Mutations in a nanobody against a RelE/StbE family toxin

The starting design was a 125-residue nanobody (VHH) modelled against a type II toxin-antitoxin mRNA interferase toxin of the RelE/StbE family, from Bdellovibrionales. Its CDR loops lay across the target's helices and reached neighbouring strands. All structures and binding changes here were computed, and none was checked by experiment.

Target sequence: MTQIRNTKKCKKRFKKDIERGLFSREDLIVLKLWAKEMEEFGPKYIEDSYEWRDHALERQWQGYRASCFSTSGRIIYKIIDEKTVEICEVERITPDHDYKK

Starting design: QVQLQESGGGLVQPGGSLRLSCAASGFTIEKNTMGWFRQAPGKEREFVAASSQLFGKTNYADSVKGRFTISTDNAKNTVYLQMNSLNSGDTAVYYCAAELFYTRDYSSPENYDYWGQGTQVTVSS

Numbering is sequential along each chain, not by an antibody scheme. Mutated residues are always the binder's, and their contact partners the target's. In CDR3, binder Phe101 sat in a mostly hydrophobic pocket of target Asn6, Phe14, Leu31, Trp34, Ala35, Ile75 and Ile93. Binder Lys57, Tyr102 and Arg104 converged on target Glu39, while binder Glu99 and Asp113 paired with target Lys11.

The first mutant was Arg104Ser + Glu110Asp, in CDR3. Arg104 had touched Gln3 and formed a salt bridge with Glu39, while Glu110 grazed Lys11. In the predictions, the pair appeared to boost binding greatly, and it became the current lead. Ser104 hydrogen-bonded to Glu39 and, through both side chain and backbone, to the Ile4 backbone, while Asp110 stayed peripheral. The small serine probably let the loop approach the target strand, though neither mutation was tested alone.

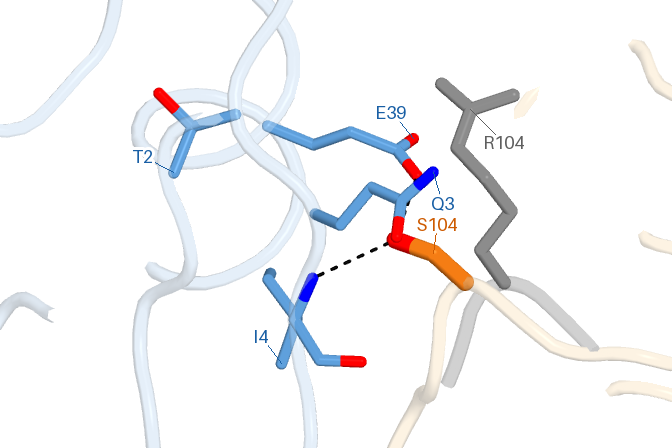
Arg104Ser (old side chain gray, new orange) beside target Thr2, Gln3, Ile4 and Glu39 (blue). Here and below, any dashes link polar atoms that lie close in one sampled model; the text counts only contacts that most of the models share.

Phe101Val + Tyr102Arg replaced the pocket residue and its neighbour, which lay against Ile4, Ala35 and Glu39. Set against the current lead, this was predicted to be a far weaker binder. It could not be placed reliably, but losing both rings plausibly removed much of the central packing.

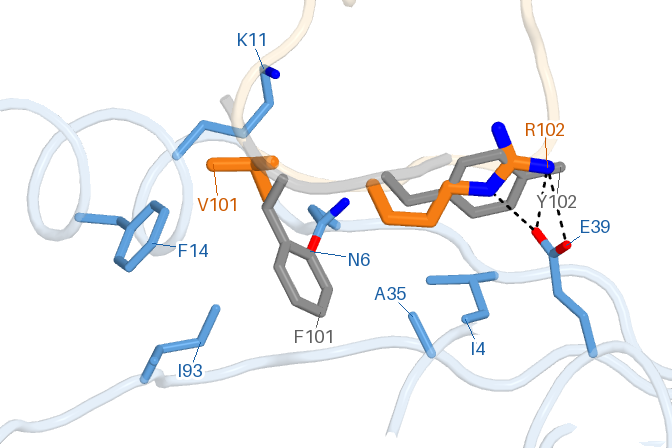
Phe101Val + Tyr102Arg near target Ile4, Phe14, Ala35 and Glu39.

Phe55Leu + Ser104Arg changed a CDR2 ring resting on Ala35 and Lys36, and restored arginine beside the Ile4 strand. With these mutations, the modelled complex was much weaker. Its geometry was uncertain, though the serine's hydrogen bonds may have been missed.

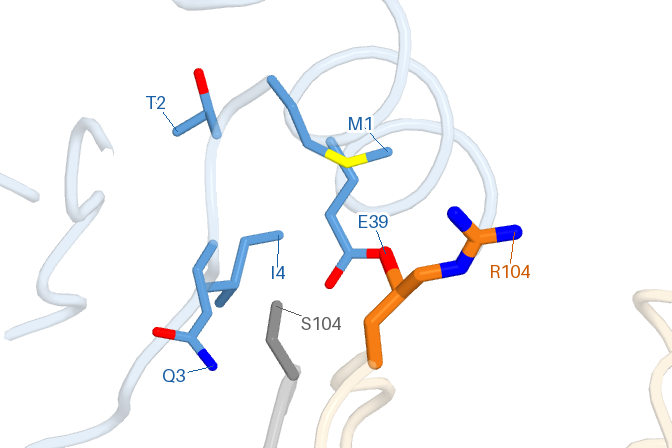
Ser104Arg near target Gln3, Ile4 and Glu39.

Phe55Leu + Leu100Phe + Ser104Asn altered the same two sites plus CDR3's Leu100, which touched Phe14, Lys15 and Ile18. The interface was predicted to bind far worse. No dependable structure emerged, so crowding by the larger CDR3 side chains was only a guess.

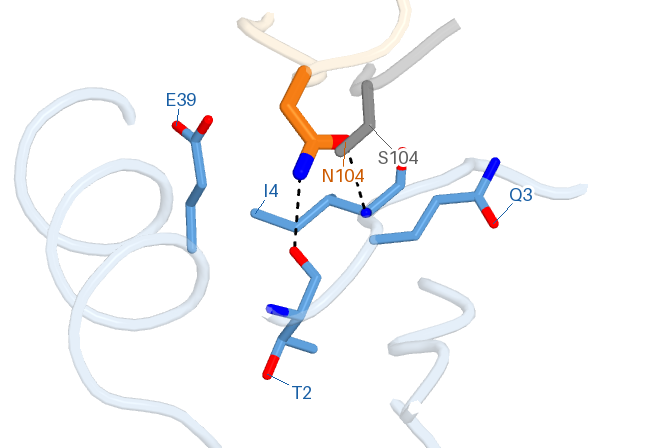
Ser104Asn near target Gln3, Ile4 and Glu39.

Lys57Arg + Phe101Val changed the CDR2 partner of Glu39 and the pocket residue. The computed outcome was a loss of binding. Arg57 kept the salt bridge, but Val101 reached only Asn6 and Phe14, suggesting that valine was too short for the pocket.

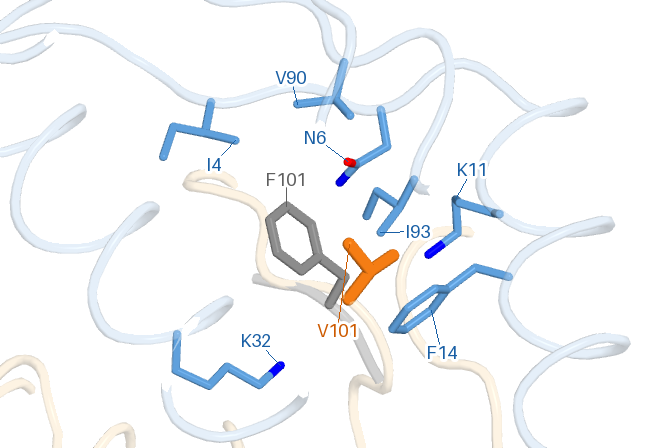
Phe101Val near target Asn6, Phe14 and Ile93.

Asn32Met + Phe55Ile + Ser104Gly replaced a CDR1 residue brushing Lys32, the ring on Ala35 and Lys36, and the strand-binding serine. In the model, this appeared to compromise binding severely. The new contacts were unresolved, although glycine has no hydroxyl to offer Ile4 or Glu39 and may have loosened the loop.

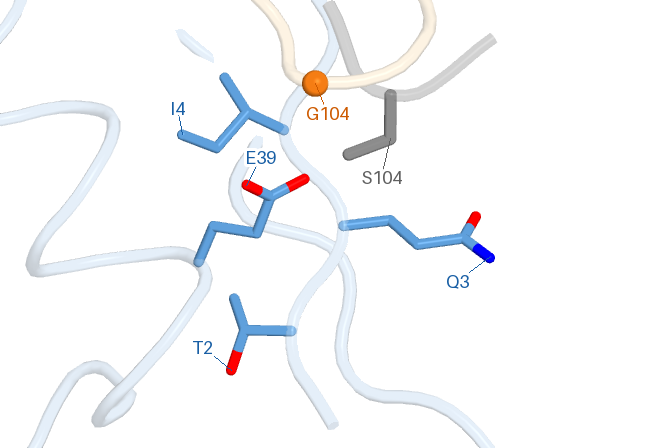
Ser104Gly near target Gln3, Ile4 and Glu39.

Tyr102Leu + Tyr114Phe changed CDR3 tyrosines hydrogen-bonded to Glu39 and Glu19, respectively. This mutant was predicted to be a much weaker binder than the current lead. Leu102 shifted toward target Leu31, Lys32 and Ile93, and Phe114 stayed on Lys15. Both bonds to glutamate vanished, and the new packing apparently did not compensate.

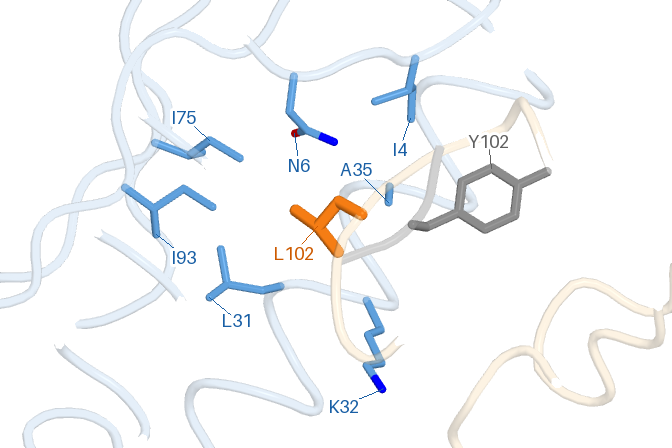
Tyr102Leu near target Leu31, Lys32, Ala35 and Ile93.

Phe55Val + Tyr114Val removed the ring on Ala35 and Lys36 and the ring at Lys15 and Glu19. With both valines introduced, the complex was predicted to be about as tight. Val55 only skimmed the target, Val114 made no lasting contact, and binder Lys57 lost its salt bridge. These contacts seemed dispensable, or were offset by a new backbone hydrogen bond from binder Tyr102 to Asn6.

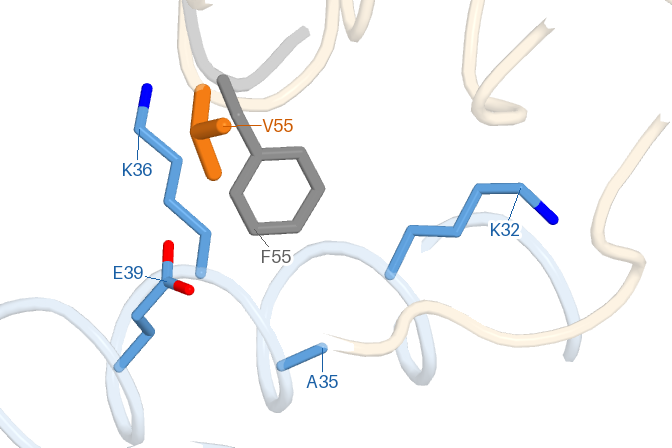
Phe55Val near target Ala35, Lys36 and Glu39.

Phe101Tyr + Asp113Ile changed the pocket ring and a CDR3 acid paired with Lys11. The modelled interface bound worse. Tyr101 kept most pocket contacts, while Ile113 gave up the salt bridge and leaned on Phe14. The lost charge pair was a plausible cause.

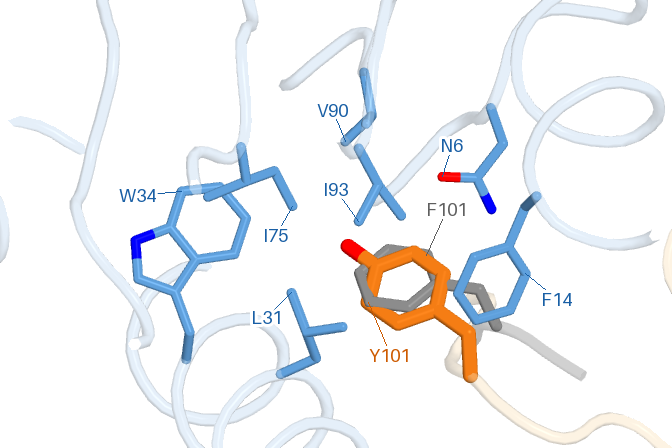
Phe101Tyr near target Phe14, Leu31, Trp34 and Ile93.

Leu100Val + Tyr102Val shortened the residues flanking the pocket, one on Phe14, Lys15 and Ile18, the other on Ile4, Ala35 and Glu39. The predicted outcome was a large loss of binding. Neither valine packed appreciably, and binder Ser104 and Tyr114 also lost their bonds to Glu39 and Glu19, suggesting a poorly seated loop.

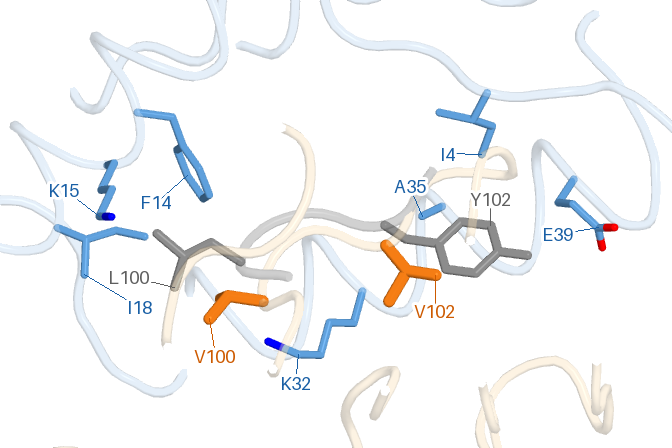
Leu100Val + Tyr102Val near target Ile4, Ile18, Ala35 and Glu39.

Phe55Pro + Ser104Asp + Tyr112Phe changed the ring on Ala35 and Lys36, the serine bonded to Ile4 and Glu39, and a CDR3 tyrosine grazing Lys11. By computation, this appeared to compromise binding heavily. No trustworthy arrangement was found, but Asp104 might have repelled Glu39, and proline might have distorted CDR2.

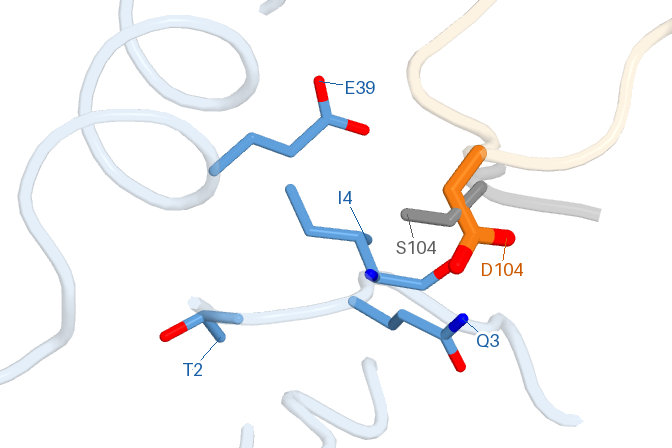
Ser104Asp near target Gln3, Ile4 and Glu39.

Leu54Asp + Phe101Met replaced a CDR2 leucine lying on Lys32, along with the pocket ring. Against the current lead, this was predicted to be a roughly equivalent binder. Asp54 gained a salt bridge with Lys32, and Met101 touched Asn6, Cys10, Phe14, Val90 and Ile93. Flexible methionine may have filled the pocket adequately, or the salt bridge covered a deficit.

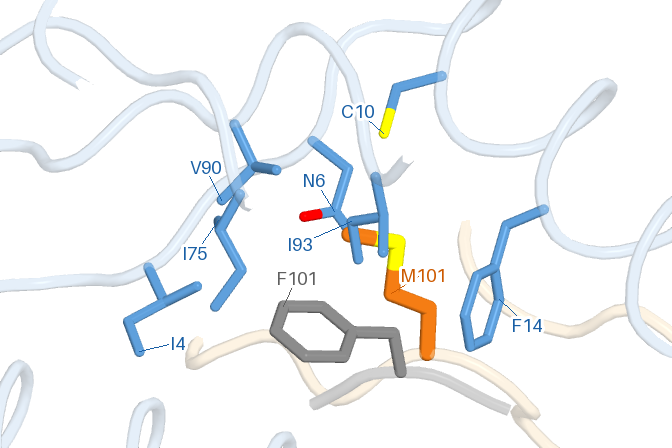
Phe101Met near target Cys10, Phe14, Val90 and Ile93.

Leu54Ser + Lys57Leu + Phe101Tyr altered the contact with Lys32, the salt bridge with Glu39 and the pocket ring. With these introduced, the computed complex was far weaker. Its placement was too doubtful for contacts to explain why.

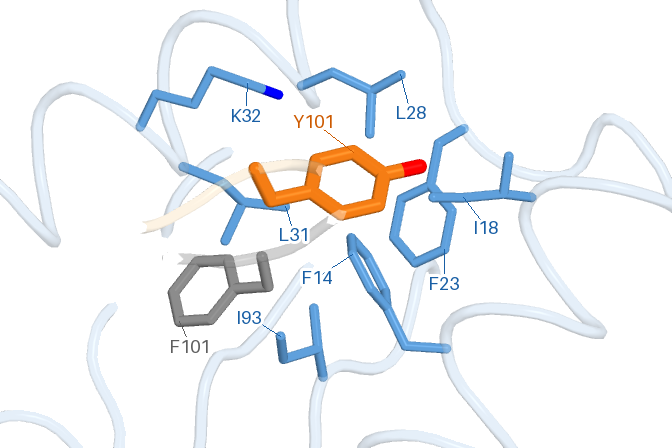
Phe101Tyr, laid onto the current lead's pose, near target Phe14, Leu31 and Ile93.

Phe55Tyr + Phe101Tyr + Asp110Glu added hydroxyls to the rings on Lys36 and in the pocket, and lengthened the acid near Lys11. The interface was predicted to bind much as before. Tyr55 and Tyr101 hydrogen-bonded to the backbones of target Lys32 and Leu31, respectively, while Glu110 stayed marginal. The pocket thus seemed able to accept tyrosine, pointing to the accompanying mutations in the earlier Tyr101 losses.

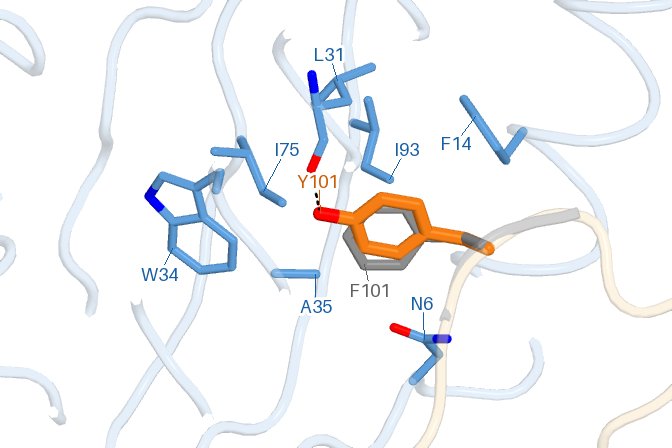
Phe101Tyr near target Phe14, Leu31, Ala35 and Ile75.

Phe101Leu + Tyr102His + Ser104Gln changed the pocket residue and both CDR3 residues bridging Ile4 and Glu39. The modelled outcome was a steep loss of binding. His102 and Gln104 still hydrogen-bonded to Glu39, and Leu101 touched Asn6, Phe14 and Ile93. However, Ile4 lost both the tyrosine's packing and its backbone pairing with binder position 104, which probably weakened the hold on the strand.

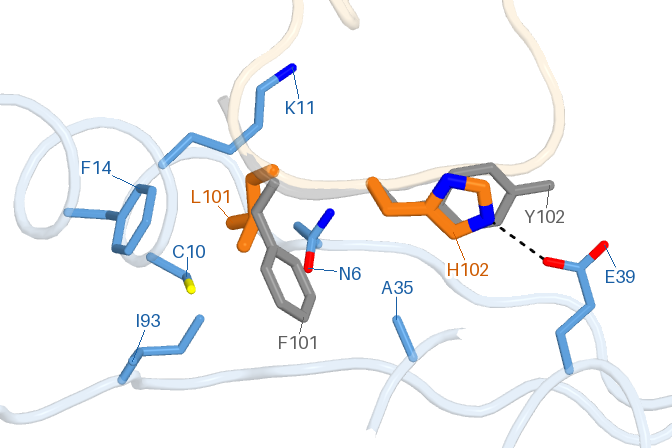
Phe101Leu + Tyr102His near target Asn6, Phe14, Ala35 and Glu39.

Lys31Leu + Glu99Asp + Phe101Leu changed a CDR1 lysine that lay against Lys32 in the current lead, a CDR3 acid by then lacking a stable partner, and the pocket ring. In the predictions, this appeared to boost binding, and it became the current lead. Binder Leu31 rested on Ile29, Asp99 formed a salt bridge with Lys11, and Leu101 touched Asn6, Lys11, Phe14 and Ile93. Binder Asn32 and the Leu100 backbone also bonded to Lys32, although Leu100 lost its packing. Removing a lysine-lysine contact and adding a charge pair may both have helped, but no mutation was isolated.

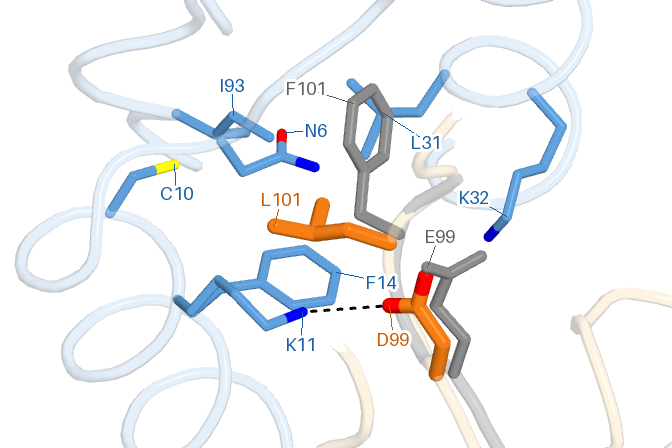
Glu99Asp + Phe101Leu near target Asn6, Lys11, Phe14 and Ile93.

The best design overall carried Lys31Leu + Glu99Asp + Phe101Leu + Arg104Ser + Glu110Asp. Its interface was modelled with confidence, and it was predicted to bind far better than the start.

Final design: QVQLQESGGGLVQPGGSLRLSCAASGFTIELNTMGWFRQAPGKEREFVAASSQLFGKTNYADSVKGRFTISTDNAKNTVYLQMNSLNSGDTAVYYCAADLLYTSDYSSPDNYDYWGQGTQVTVSS

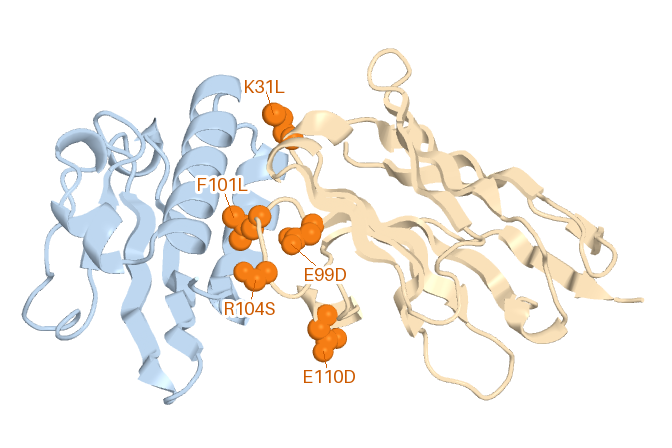
The final complex, with the target pale blue, the binder pale orange and side chains differing from the start as orange spheres.

Against this target, the predictions favored an interface carried by CDR3, with binder Tyr102 and Ser104 holding target Ile4 and Glu39. Every mutant replacing either fared far worse, though always alongside other mutations. Binder position 101 suited a sizeable, mostly hydrophobic side chain, with leucine, phenylalanine, methionine and tyrosine each accommodated in some combination. Acids at binder positions 99 and 113 complemented target Lys11, and leucine at binder position 31 suited target Ile29, while binder positions 54, 55, 110 and 114 allowed some variation. The predictions argued against valine in the pocket, against losing the tyrosine or serine beside the target strand, and, more tentatively, against hydrophobic replacements for binder Lys57 and Asp113.